The target was the Activator of Hsp90 ATPase homologue 1/2-like C-terminal domain-containing protein from Bacteroidota.

Target sequence: MSEGKYVKQSYQFNASVADVWDALINPEKTRQYMFGCDPVTGWIPGEALDWVGAEDGITYVKGKLVQFDPPFIFSMTTYDPSAPIQDDYHVVGEYKLSHENGITTMEISQGDFSKVTNGDERFEEAKKSWKSAMEVFRKVVES

Starting nanobody, numbered sequentially rather than by an antibody scheme: DVQLVESGGGLVQPGGSLRLSCAASESIPSNSRMAWYRQGPGEQRELVAVIAFFGITYYADSVKGRFTISRDNAKNMVYLLMSNLRPEDTAVYYCNRSISGPWGQGTQVTVSS

This is the structural model for those sequences.
């Protein structure tokens, strides 16, 4: 129980850090890989960051922007506002970018799923969702 | 294109249950958005339930607590389990990936004594 439960995934793109960063924050790009959702936020740490379906207007994910250090770090809390049980703790998702020799590396971290209701199931769903999103993300940034 | 075929509708008495099925012609990403809509006579199509990314679900207020959306990715199926059905649930039910289409034929649910 003392060790956390985090999704950790690493992706490399044949793209500039600027192009990868734009895809993380630009709604025209996020809609393509983040399941049709826009990030709705003022981009000020501590303020709300909601993920809203562009077609239906439904807020699927709520949270707060935690760290925003363009073009390298973007992290936020996330929770499902429609979940029947709401935890006091919300998992944190994080993107970290680095660039070397024409390749941009993105490290994705999300957790701690050991601290939330149904954490094992949510952890497995998150792994699948990140993998699926990043398959599309690659097409978006390398085209 | 992915074809979506709805089934499982029928005539049921008030208080009854039905399970609707949505079959996809090809594999759909396990975390992709899938939704059920319904259209009653002379009404606009309305959203009923969504199963979305990261396992998130959404339900219209009129069906919360009575309907459950689920998916079986191995079978390329999405389901809508409807319980405690009421006459006002009578409609053609459609499954869909995007509200802009394409739409299938739907499956008729009639709740009547």
């Amino acid at each position: 129980m003392s060790e956390g439960k985090y999704v950790k995934q690493s992706y490399q793109f044949n793209a500039s850090v600027a192009d990868v960063w734009d895809a993380l924050i630009n709604p025209e790009k996020t809609r393509q890989y983040m399941f049709g959702c826009d990030p709705v936020t003022g981009w000020i740490p501590g303020e709300a960051l909601d993920w809203v379906g562009a077609e239906d207007g439904i807020t699927y994910v709520k949270g707060k922007l935690v760290q925003f250090d363009p073009p390298f770090i973007f992290s936020m809390t996330t929770y499902d506002p429609s979940a029947p049980i709401q935890d006091d703790y919300h998992v944190v998702g994080e993107y970290k970018l680095s660039h070397e020799n024409g390749i941009t590396t993105m490290e994705i971290s999300q957790g701690d799923f050991s601290k939330v209701t149904n954490g094992d199931e949510r952890f497995e769903e998150a792994k699948k969702s990140w993998k699926s999103a990043m398959e599309v993300f690659r097409k978006v940034v390398e085209s | 294109d992915v074809q979506l075929v709805e089934s499982g509708g029928g005539l049921v008495q008030p208080g009854g249950s039905l399970r609707l099925s949505c079959a996809a012609s090809e594999s759909i990403p396990s975390n992709s958005r899938m939704a059920w809509y319904r259209q009653g006579p002379g009404e606009q199509r309305e959203l009923v339930a969504v199963i979305a990314f990261f396992g998130i679900t959404y339900y219209a207020d009129s069906v919360k607590g009575r309907f459950t959306i689920s998916r079986d990715n191995a079978k390329n199926m999405v389901y809508l389990l409807m319980s405690n059905l009421r006459p006002e649930d009578t409609a053609v039910y459609y499954c869909n990936r995007s509200i802009s289409g394409p739409w299938g034929q739907g499956t008729q649910v009639t709740v009547s004594s």

All structures and changes in binding described here were predicted by computation, and none was measured.

The first mutant, F54P, was predicted to improve affinity greatly. In the binder's CDR2, F54 had rested against target F35, A126, S129 and W130, with a backbone hydrogen bond to S129. Proline kept F35 and S129 as neighbours and reached E125, but lacked that bond. Binder T57 lost its hydrogen bond to target S82, while binder N31 gained hydrogen bonds to the backbone of target Y33 and F35. The smaller, rigid residue may therefore have let CDR1 settle more favorably. This mutant became the template, the design on which further edits were made.

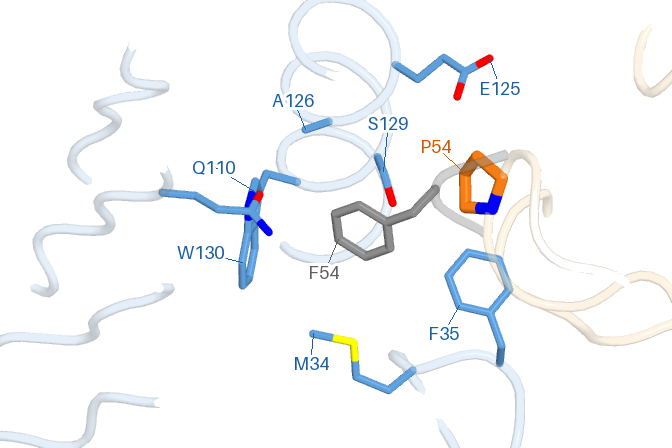
F54P near target F35, E125, S129 and W130, with the old side chain in gray, the new one in orange and target residues in blue. Throughout, dashed lines are the polar contacts of just the one model drawn; the description keeps to bonds found in a majority of the models.

Grafting N31D+A52T+F53Y onto the template sharply loosened its predicted grip. Binder N31 had bonded to the target backbone, A52 had touched target Y60, and F53 had lain among target F35, C37, W51, Y60 and V61. The mutant could not be placed reliably, so its contacts were unknown. Added polarity may have suited this largely hydrophobic surface poorly, but no single edit could be blamed.

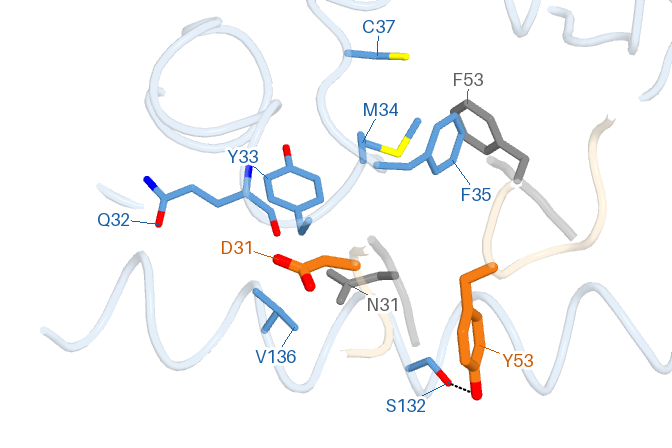
N31D and F53Y, with target Y33, M34, F35 and C37.

A52I appeared detrimental to predicted binding and was set aside. Isoleucine kept alanine's contact with target Y60 and added F35. Its binder neighbour F53, however, left target C37, Y60 and V61 for the helical residues E125 and S129. The extra bulk seemed to displace the aromatic ring at a cost that the new packing did not repay.

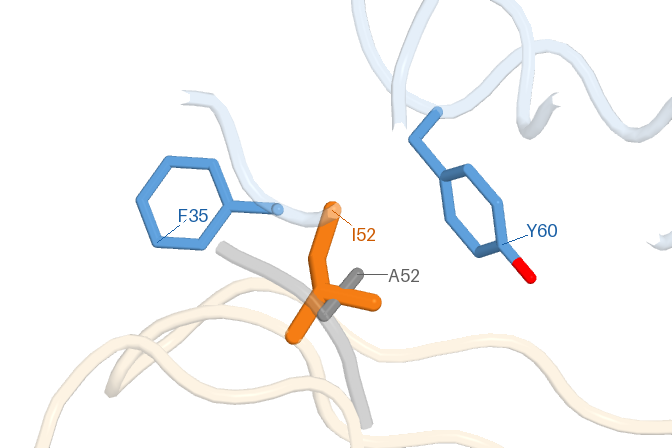
A52I beside target F35 and Y60.

For R33K+I56Y+Y58L, the computed change in binding was a large decrease. In the template, R33 had formed salt bridges with target E55 and D56, I56 had lain against target Y60 and D80, and Y58 had covered target I58. No dependable complex emerged for the mutant. Keeping a positive charge at position 33 was evidently not enough to preserve the interface amid these combined changes.

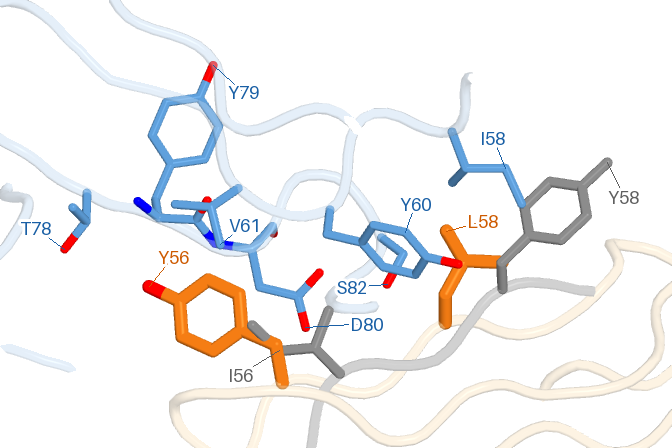
I56Y and Y58L, with target I58, Y60 and D80.

The P54F+I99R+S100N mutant was expected to bind far more weakly than the template. Binder I99 had held target E55 through packing and a backbone hydrogen bond, whereas S100 had no lasting partner. The mutant's binding mode was unresolved. Undoing the favorable proline probably contributed, although its effect could not be separated from that of the CDR3 edits.

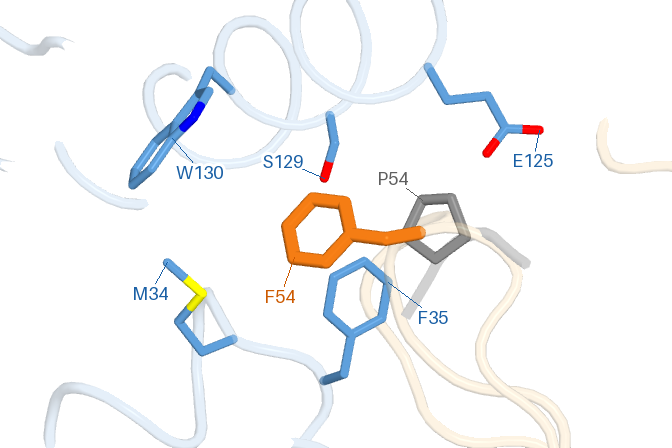
P54F laid onto the template's pose, near target F35, E125, S129 and W130.

A52W+P54R+I56Y greatly weakened predicted affinity. The replaced residues had touched target Y60 (from A52), F35, E125 and S129 (from P54), and Y60 and D80 (from I56). Every replacement was larger, which made crowding along CDR2 plausible, but there was no trustworthy structure to confirm it.

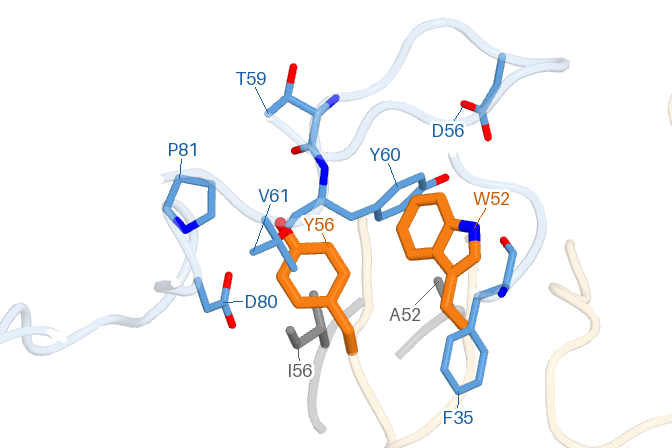
I56Y and A52W superimposed on the template's pose, with target F35, Y60, V61 and D80.

Introducing V50A into the template improved its modelled grip. Alanine still touched target Y60, as valine had, while binder R33 gained a hydrogen bond to that tyrosine and binder A52 reached target F35. Trimming the branched side chain may have allowed a closer fit around Y60. The template now carried V50A+F54P.

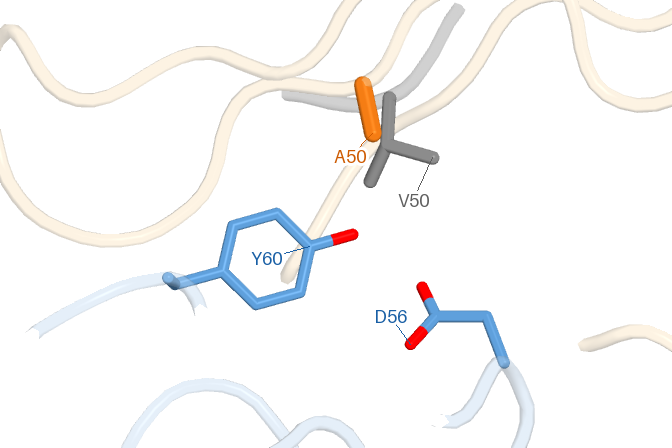
V50A beside target D56 and Y60.

Tried on this new template, A52I again appeared harmful to predicted binding. Alanine already touched target F35 and Y60, so isoleucine found no new partner. Binder F53 once more moved toward target E125 and S129, this time giving up M34, C37 and W51. The repetition suggested that the size of residue 52 governed where the neighbouring ring lay.

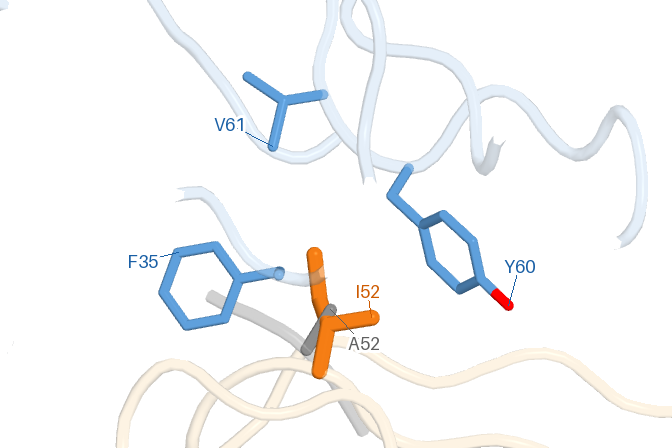
A52I with target F35, Y60 and V61.

The predicted effect of I56P was a steep decrease in binding. Isoleucine had packed against target Y60 and D80, and with proline no convincing arrangement was found. Proline has less reach, lacks a backbone amide hydrogen and restricts the chain, any of which could have disturbed this part of CDR2. Its benefit at position 54 did not transfer.

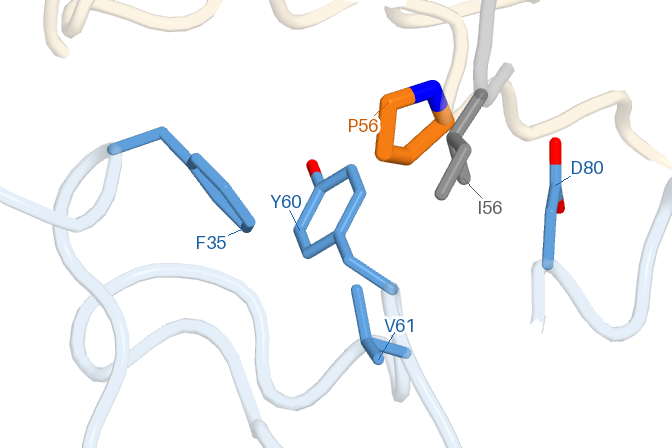
I56P near target Y60, V61 and D80.

The F53D mutant was expected to hold the target much more weakly than the template did. The phenyl ring had been surrounded by target M34, F35, C37, W51, Y60 and V61. Although the aspartate's position remained uncertain, the likely penalty was the loss of that packing, together with the cost of stripping water from a charge in nonpolar surroundings.

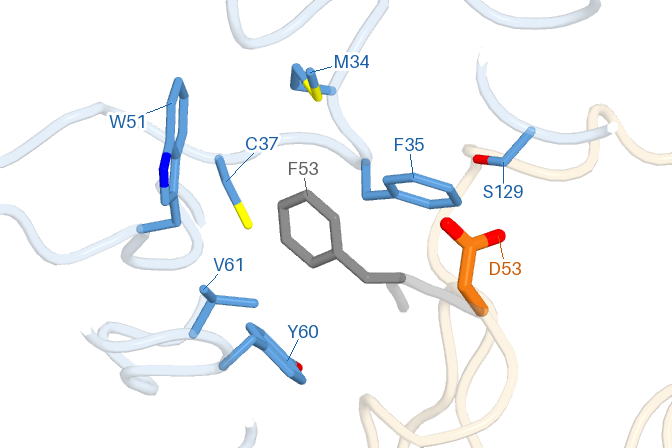
F53D laid onto the template's pose, among target M34, F35, C37, W51, Y60 and V61.

N31L+R33Y+A52V severely reduced computed affinity and left no credible model of the complex. Leucine could not reproduce the side-chain hydrogen bonds from binder N31 to the backbone of target Q32 and Y33. Tyrosine could not replace the salt bridge from binder R33 to target D56, and valine added bulk beside target F35 and Y60. Any of these changes might have contributed.

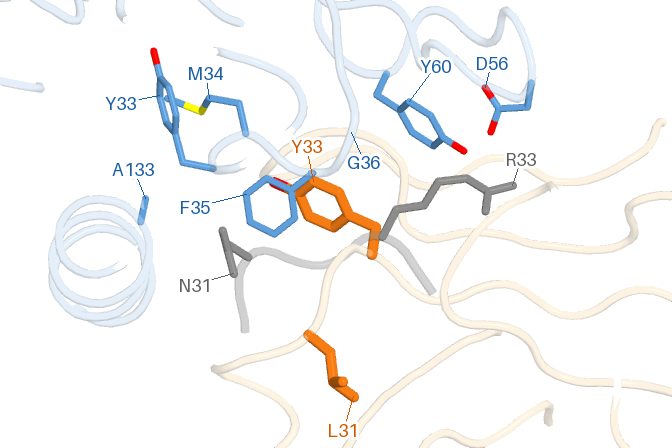
R33Y and N31L superimposed on the template's pose, with target Y33, F35, D56 and Y60.

Grafting S30L+A52I+Y58H onto the template tightened its predicted grip. At binder position 30, a hydrogen bond to target S132 gave way to leucine packing against K128 and S132, plausibly using the lysine's aliphatic stem. Binder I52 retained target F35 and Y60, and H58 retained target I58. Binder F53 again shifted to target E125 and S129, leaving M34 and F35, and binder R33 lost its hydrogen bond to Y60. Because A52I alone had been unfavorable, one or both of its companions probably outweighed or altered its effect. All three edits were carried into the template.

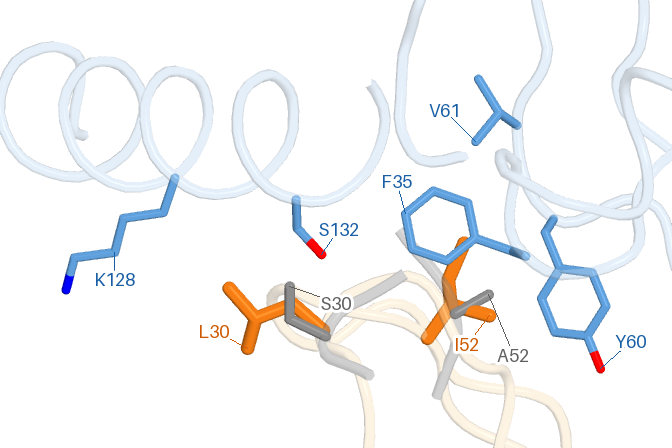
A52I and S30L, with target F35, Y60, K128 and S132.

F53M+I56Y+S98L appeared strongly detrimental in the predictions. Methionine touched target F35 in place of E125 and S129. Tyrosine left target Y60, lying against V61, Y79 and D80 and hydrogen bonding to T78. Leucine only grazed target E55, to which serine had been bonded. Binder I99 gained contact with target D56, but binder N31 lost its bond to the backbone of target Y33. The new interactions apparently did not make up for those surrendered.

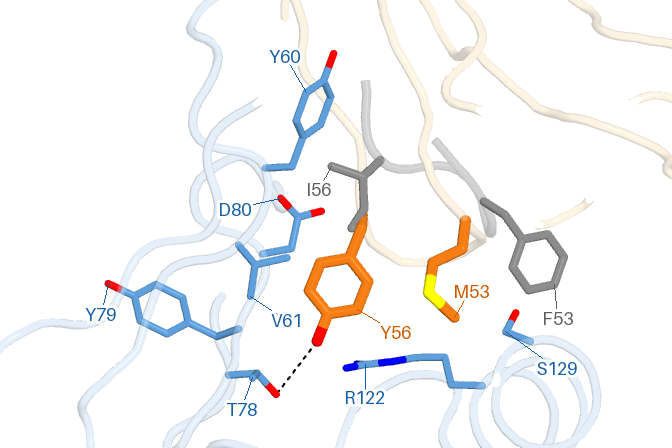
I56Y and F53M, with target Y60, V61, T78, Y79, D80 and S129.

For I56Y alone, the computed change was a large drop in binding. The tyrosine again exchanged target Y60 for V61 and Y79 while keeping D80, and binder F53 regained target F35. Touching more of the target thus brought no advantage, and isoleucine's fit against Y60 probably mattered more. This edit may also have burdened the earlier combinations that contained it.

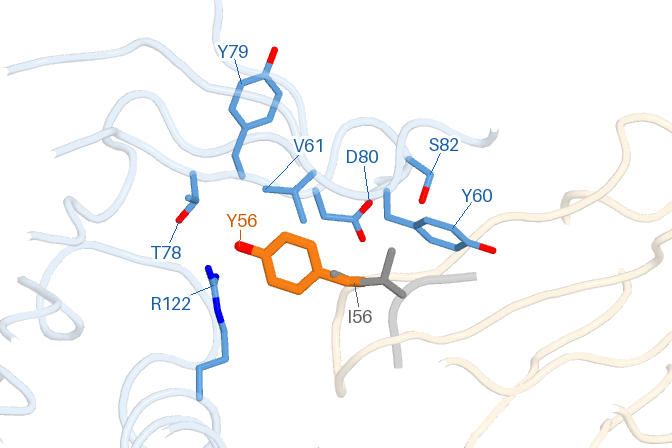
I56Y near target Y60, V61, Y79 and D80.

The A50L+P54V+R97A mutant was expected to bind far less tightly than the template. Leucine still met target Y60, valine only brushed target E125 where proline had packed, and alanine lost arginine's marginal contact with target E55. Binder R33 gained a salt bridge to E55, but binder L47 and I56 parted from target I58 and Y60, respectively. Replacing two previously favorable residues was a plausible cause, though the edits were not tested separately.

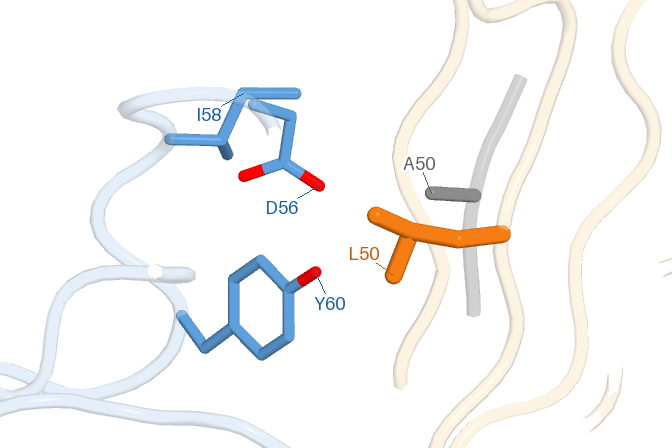
A50L beside target D56, I58 and Y60.

The best design overall was therefore S30L+V50A+A52I+F54P+Y58H, which had a confidently modelled interface and was predicted to bind far better than the starting nanobody.

Final sequence: DVQLVESGGGLVQPGGSLRLSCAASESIPLNSRMAWYRQGPGEQRELVAAIIFPGITHYADSVKGRFTISRDNAKNMVYLLMSNLRPEDTAVYYCNRSISGPWGQGTQVTVSS

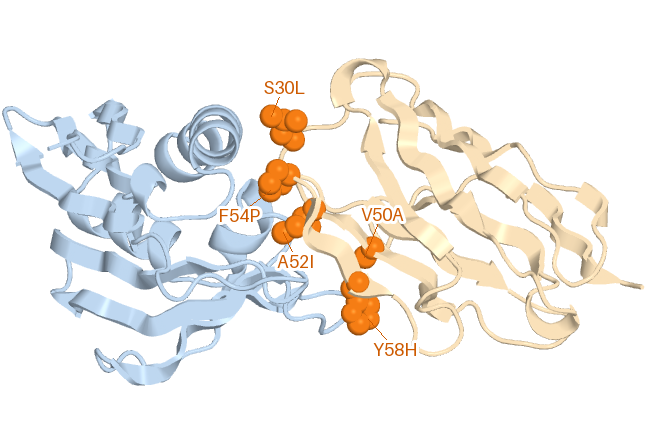
The final complex, with the target in pale blue, the binder in pale orange and the side chains that differ from the start as orange spheres.

Taken together, the predictions favored a closely fitted, mostly nonpolar CDR2 against target F35, Y60 and the helix bearing E125 and S129. Single edits gave the firmest support, pointing to a small alanine at binder position 50, proline at 54, isoleucine at 56 and phenylalanine over aspartate at 53. L30, I52 and H58 were favored only as a set. Around this core, the best design kept polar anchors: binder N31 on the backbone of target Y33 and F35, binder R33 paired with target D56, and binder S98 and the I99 backbone on target E55. These were edited only in combinations, so their individual importance remained an inference. The predictions argued against a negative charge at binder position 53, tyrosine or proline at 56, isoleucine at 52 on its own, and combinations that replaced the polar anchors or restored bulk at 50 and 54.